# Designing a nanobody against a (2Fe-2S)-binding protein

The target is a (2Fe-2S)-binding protein from a Myxococcales bacterium.

Target sequence: MKVVGRVKWMPDGAEQPAKEELSLLVHAMIEDRDHMQACGGQADCGTCRVQVLEGIENLTPYTVDERELREEFTDYFEPNERLACQCRPTGDVTIAAPNPPPPDLRFV

Starting nanobody, numbered sequentially: QVQLQESGGGLVQAGGSLRLSCAASGSTFIFDIMGWYRQAPGKQRELVAHSELTGRRVYADSVKGRFTISRDNAKNTVYLQMNSLKPEDTAVYYCNAVRYFRGGGVDAYWGQGTQVTVSS

All structures and outcomes here are predicted by a model, and though plausible, none has been verified by experiment.

## Variant 1

The first parent is the starting nanobody. Its CDR3 residue Phe101 packs against target Arg106, while Gly103 grazes target Leu69 and Leu105. What follows from changing phenylalanine 101 to isoleucine and glycine 103 to isoleucine?

Result: The modelled interface deteriorates, so the parent stays. Ile103 packs against target Leu105 and Arg106, but Ile101 only brushes target Ala43. The new packing may not repay the loss of the ring or of glycine's flexibility.

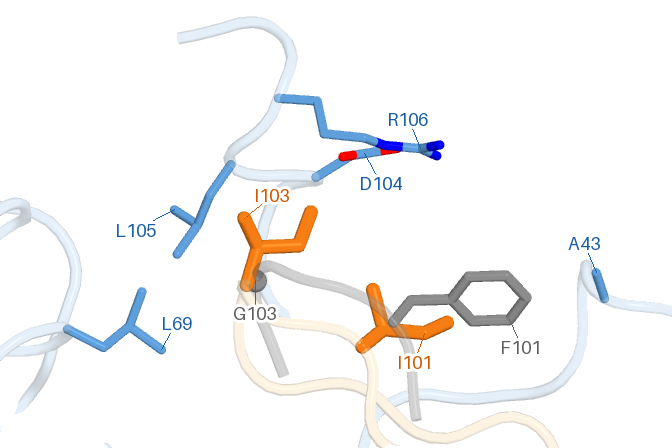
Substitutions to Ile101 and Ile103 near target Ala43, Leu105 and Arg106, with old side chains gray, new ones orange and target residues blue. Throughout, dashed lines are the polar contacts of just the one model drawn; only those that persist from model to model count as bonds in the text.

## Variant 2

In CDR2, Arg56 hydrogen-bonds to the backbone of target Glu21, close to the like charge of target Arg88. Gly105 in CDR3 skims target Gly46 and Thr47. How does the design respond to arginine 56 to asparagine plus glycine 105 to serine?

Result: The modelled interface deteriorates sharply, with no reliable pose. Asparagine may be too short to reach Glu21, or serine may crowd the target loop.

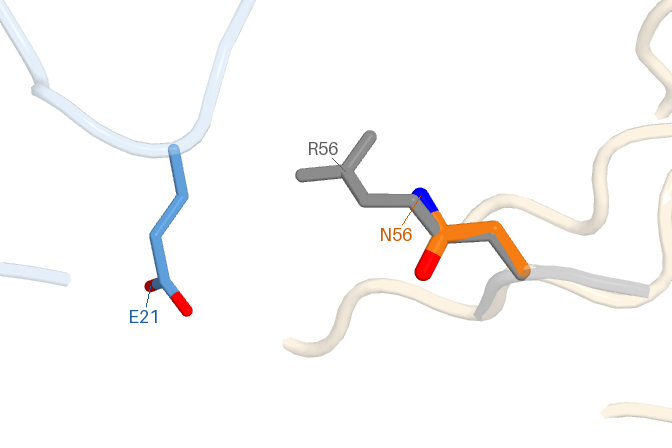
The Asn56 substitution near target Glu21, overlaid on the parent's pose.

## Variant 3

Binder Val58 rests on target Met1, Phe101 on target Arg106, and Val106 on target Leu25 and Cys48. What comes of valine 58 to leucine, phenylalanine 101 to glutamine and valine 106 to histidine?

Result: A large deterioration leaves the modelled interface without a dependable pose. Two nonpolar side chains become polar, which may spoil their packing, though no single substitution can be blamed.

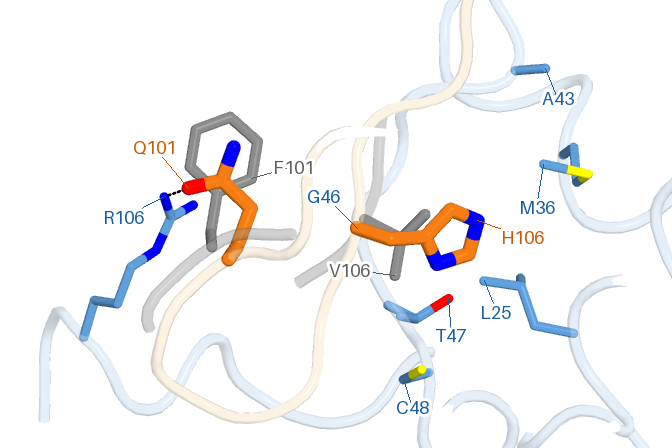
Substitutions to Gln101 and His106 near target Leu25, Cys48 and Arg106.

## Variant 4

Binder Tyr100 lies against target Leu25 and Cys85, Phe101 meets target Arg106, and Arg56 bonds to target Glu21. What happens with arginine 56 to lysine, tyrosine 100 to isoleucine and phenylalanine 101 to serine?

Result: The modelled interface deteriorates greatly, and the binder's placement becomes uncertain. CDR3 probably misses the broad surfaces of its rings, and lysine may not reproduce arginine's hydrogen bond.

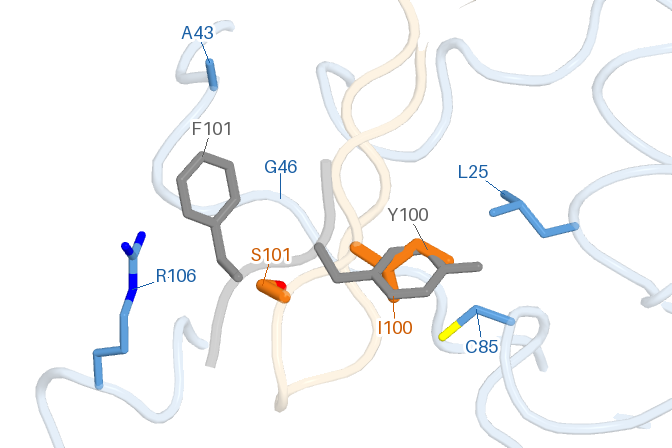
Substitutions to Ile100 and Ser101 near target Leu25, Cys85 and Arg106, overlaid on the parent's pose.

## Variant 5

Binder Tyr100 contacts target Leu25 and Cys85, whereas Asp107 hardly touches target Ala43. What is the effect of tyrosine 100 to glycine with aspartate 107 to glutamine?

Result: No convincing pose remains, and the modelled interface deteriorates severely. Glycine removes the ring and loosens the loop, a plausible cause, although the substitution at 107 may contribute.

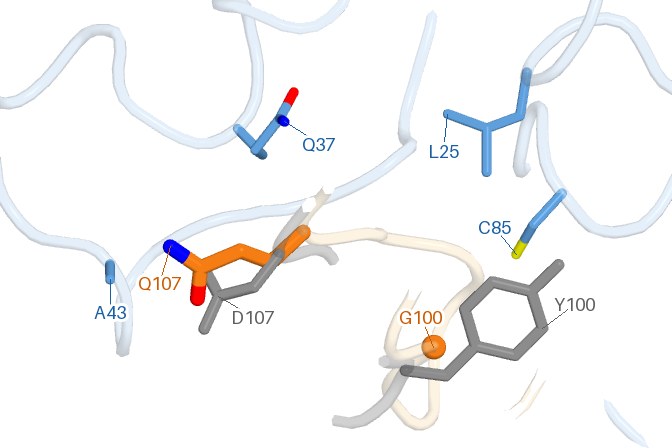
Substitutions to Gly100 and Gln107 near target Leu25, Ala43 and Cys85, overlaid on the parent's pose.

## Variant 6

Thr54 in CDR2 has no stable target contact, and Ala108 in CDR3 just reaches target Met29, Asp34 and Gln37. How do threonine 54 to serine and alanine 108 to isoleucine fare?

Result: The modelled interface improves, and this variant becomes the parent. Ile108 packs against target Met29 and Asp34, while Ser54 stays uninvolved and binder Val106 loses its packing on target Leu25. The larger nonpolar side chain probably fills space beside Met29, though it is not tested alone.

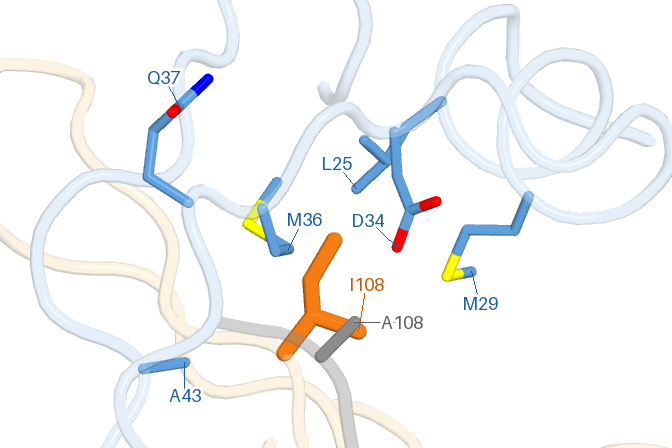
The Ile108 substitution near target Met29, Asp34 and Gln37.

## Variant 7

Neither Asp32 nor Ile33 in the binder's CDR1 touches the target consistently. What do aspartate 32 to asparagine and isoleucine 33 to methionine do?

Result: The modelled interface improves, and both substitutions are carried forward. Met33 packs against target Val26, which its longer, flexible side chain seems able to reach. Asn32 makes no lasting contact, but removing a negative charge could also help against this acidic target.

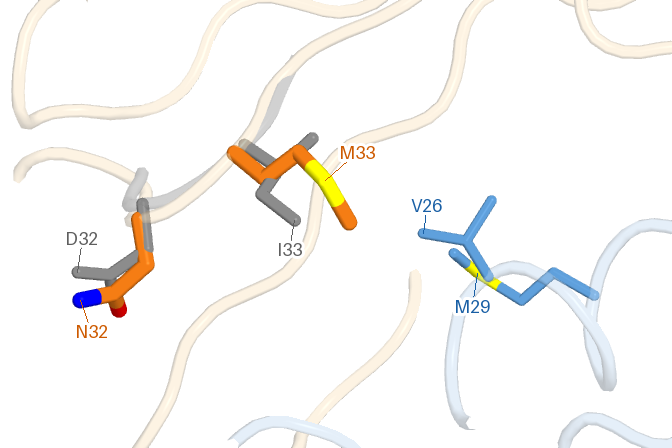
Substitutions to Asn32 and Met33 near target Val26 and Met29.

## Variant 8

Binder Val98 and Ile108 both press on target Met29, and Ile108 also meets target Asp34. Where do valine 98 to glutamate and isoleucine 108 to threonine lead?

Result: The modelled interface deteriorates drastically and has no trustworthy pose. A charge and a hydroxyl group are probably poor replacements for the hydrocarbon around Met29.

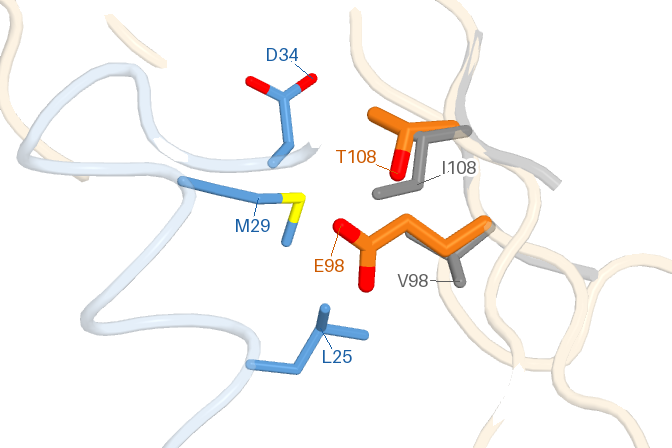
Substitutions to Glu98 and Thr108 near target Met29 and Asp34, overlaid on the parent's pose.

## Variant 9

Binder Ile30 and Arg99 lack persistent target contacts, while Phe101 now packs against target Gly46 and Arg106. What results from isoleucine 30 to threonine, arginine 99 to histidine and phenylalanine 101 to leucine?

Result: Together they improve the modelled interface, giving a new parent. Thr30 and His99 form no regular contacts, Leu101 only grazes target Arg106, and binder Gly104 loses its backbone hydrogen bond to target Cys48. The contacts do not explain the gain.

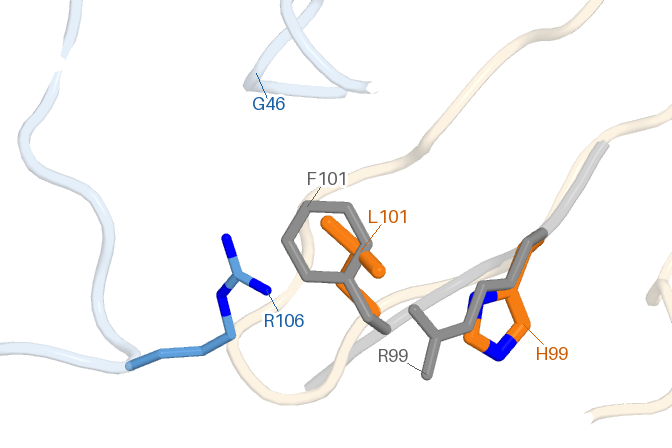
Substitutions to His99 and Leu101 near target Gly46 and Arg106.

## Variant 10

Binder Arg56 bonds to target Glu21, Ile108 leans on target Met29, and Tyr109 covers target Gly41. What about arginine 56 to methionine, isoleucine 108 to valine and tyrosine 109 to arginine?

Result: The modelled interface deteriorates heavily, with no credible pose. Methionine cannot make arginine's side-chain hydrogen bond, and valine offers Met29 less surface. Either could matter, as could the new charge at 109.

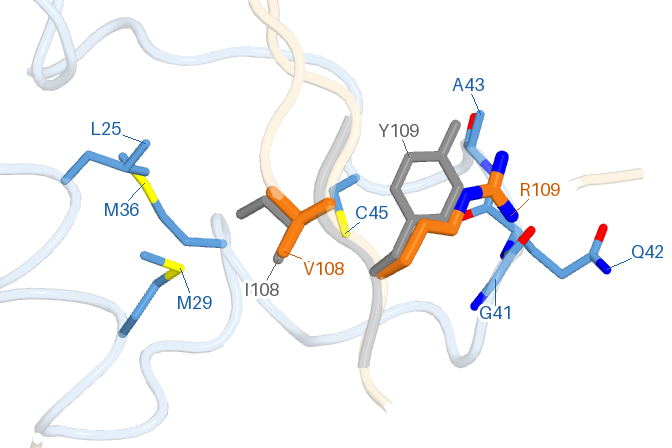
Substitutions to Val108 and Arg109 near target Met29 and Gly41, overlaid on the parent's pose.

## Variant 11

In this parent, Arg102 lightly touches target Glu72 and Arg106, and Val106 nestles against target Leu25, Cys48 and Cys85. How do arginine 102 to lysine and valine 106 to isoleucine compare?

Result: The modelled interface deteriorates. Lys102 brushes only target Arg106. Ile106 keeps Leu25 and Cys48 and gains a backbone hydrogen bond to target Gly46, but loses its packing on Cys85, while binder Val58 loses target Leu22. The extra bulk may shift the binder in a site better sized for valine.

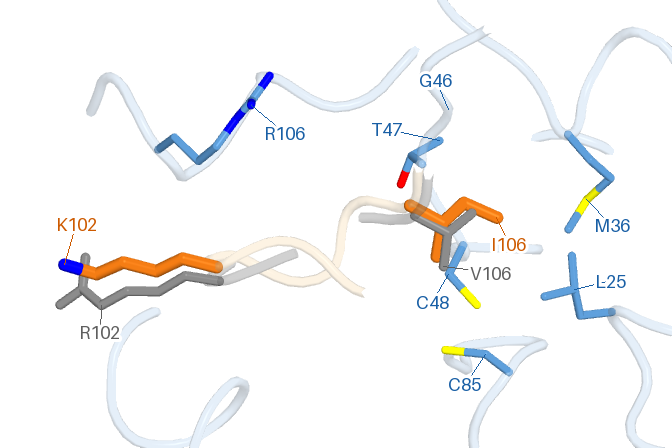
Substitutions to Lys102 and Ile106 near target Leu25, Gly46, Cys48, Cys85 and Arg106.

## Variant 12

Binder Tyr59, in CDR2, skims target Met1, and Leu101 skims target Arg106. What follows from tyrosine 59 to arginine and leucine 101 to serine?

Result: The modelled interface deteriorates greatly, and the pose is unresolved. Such slight contacts hardly account for this, so the old side chains may instead support the binder's own loops.

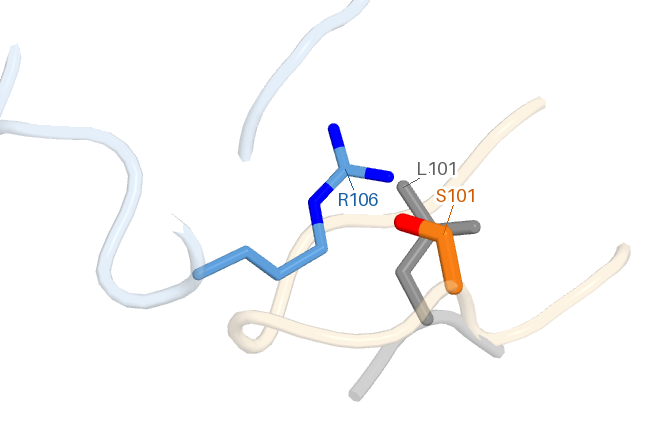
The Ser101 substitution near target Arg106, overlaid on the parent's pose.

## Variant 13

Binder Arg56 reaches the backbone of target Glu21, and Tyr109 lies on target Gly41. What happens with arginine 56 to alanine and tyrosine 109 to serine?

Result: Again the modelled interface deteriorates sharply, leaving no reliable pose. Alanine removes the like charge near target Arg88 but also the ability to bond to Glu21, which may matter more. The missing tyrosine ring is another possible cause.

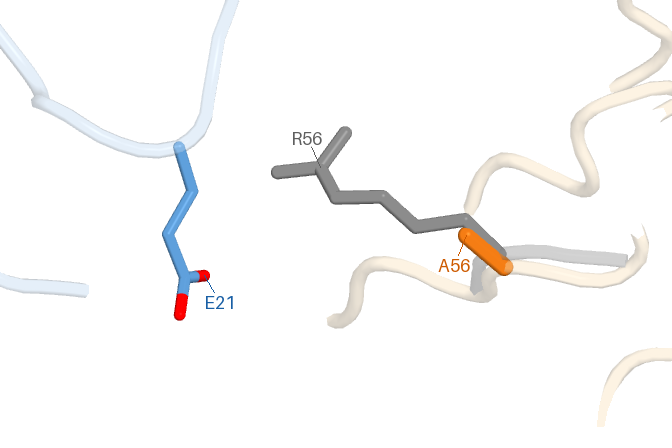
The Ala56 substitution near target Glu21, overlaid on the parent's pose.

## Variant 14

Binder Arg102 grazes target Glu72 and Arg106, while Tyr109 packs against target Gly41. What is the effect of arginine 102 to proline with tyrosine 109 to asparagine?

Result: The modelled interface is essentially unchanged, and the parent is kept. Pro102 packs against target Arg106, and Asn109 has no lasting contact. Either both old residues are dispensable, or a gain offsets a loss.

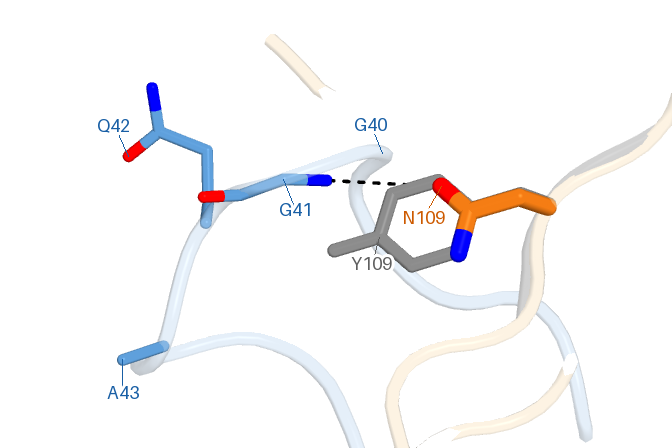
The Asn109 substitution near target Gly40, Gly41 and Gln42.

## Variant 15

Binder Gly105 sits lightly against target Gly46, Thr47 and Cys48, with Arg56 at target Glu21 and Tyr109 at target Gly41. What comes of arginine 56 to lysine, glycine 105 to tryptophan and tyrosine 109 to leucine?

Result: The modelled interface deteriorates severely, and the binder finds no settled position. Tryptophan probably cannot fit so close to the target loop, but both substitutions tried at 105 coincide with losing Arg56, so the causes cannot be separated.

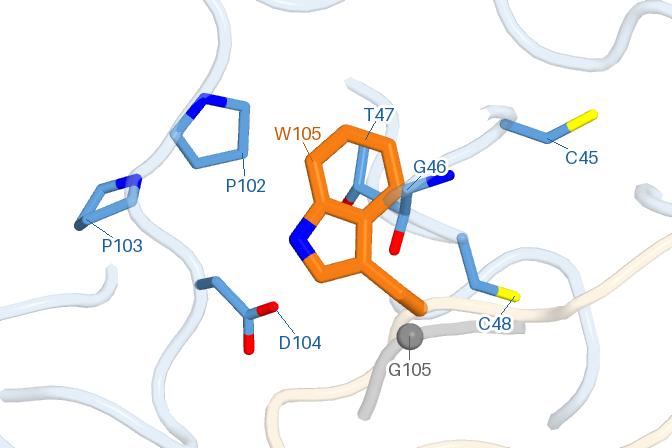
The Trp105 substitution near target Gly46, Thr47 and Cys48, overlaid on the parent's pose.

## Variant 16

Binder Val98 packs against target Met29, and Leu101 just touches target Arg106. How do valine 98 to leucine and leucine 101 to arginine fare?

Result: A large deterioration of the modelled interface leaves no dependable pose. Arg101 may be repelled by target Arg106, and leucine may be the wrong shape for the space beside Met29.

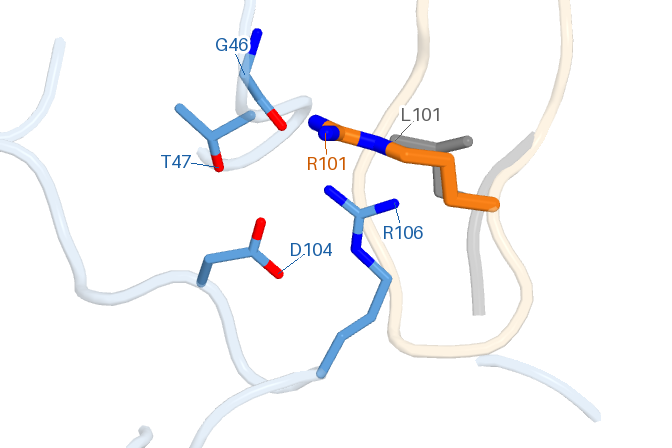
The Arg101 substitution near target Asp104 and Arg106, overlaid on the parent's pose.

## What this target wants from a binder

The best design is variant 9, which also carries the substitutions of variants 6 and 7. Its modelled interface is greatly improved over the start and is predicted with confidence.

Final sequence: QVQLQESGGGLVQAGGSLRLSCAASGSTFTFNMMGWYRQAPGKQRELVAHSELSGRRVYADSVKGRFTISRDNAKNTVYLQMNSLKPEDTAVYYCNAVHYLRGGGVDIYWGQGTQVTVSS

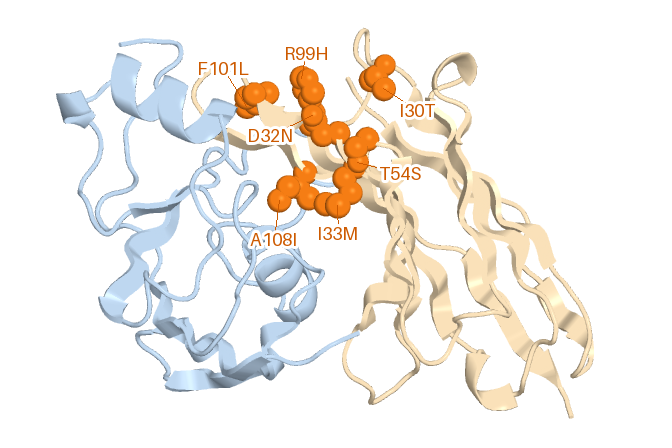
The final complex, with the target pale blue, the binder pale orange and side chains that differ from the start as orange spheres.

The predictions favor nonpolar cover for the target helix bearing Leu25, Val26, Met29 and Ile30. Binder Val98, Ile108, Tyr37 and Trp110 surround Met29, Met33 reaches Val26, and Tyr37 and Leu47 meet Ile30. Nearby, the model prefers compact valine at binder position 106, against target Leu25, Cys48 and Cys85, and tyrosine at 100, against Cys85. Binder Val58 adds packing on target Met1 and Leu22.

Polar contacts complete the predicted interface. In the binder's framework, Arg45 forms a salt bridge with target Asp32 and bonds to the Met29 backbone, Gln44 bonds to target Glu31, and Asp61 to the backbone of target Met1, though none of these is varied. Binder Arg56 appears worth keeping for its bond to target Glu21, since every variant lacking it deteriorates greatly.

The predictions argue against polar side chains at binder positions 98, 101, 106 and 108, extra bulk at 98, 105 and 106, and loss of the ring at 100. Leucine is accommodated at 101, and positions 102 and 109 tolerate at least proline and asparagine together. Because every variant combines substitutions, these preferences remain inferences.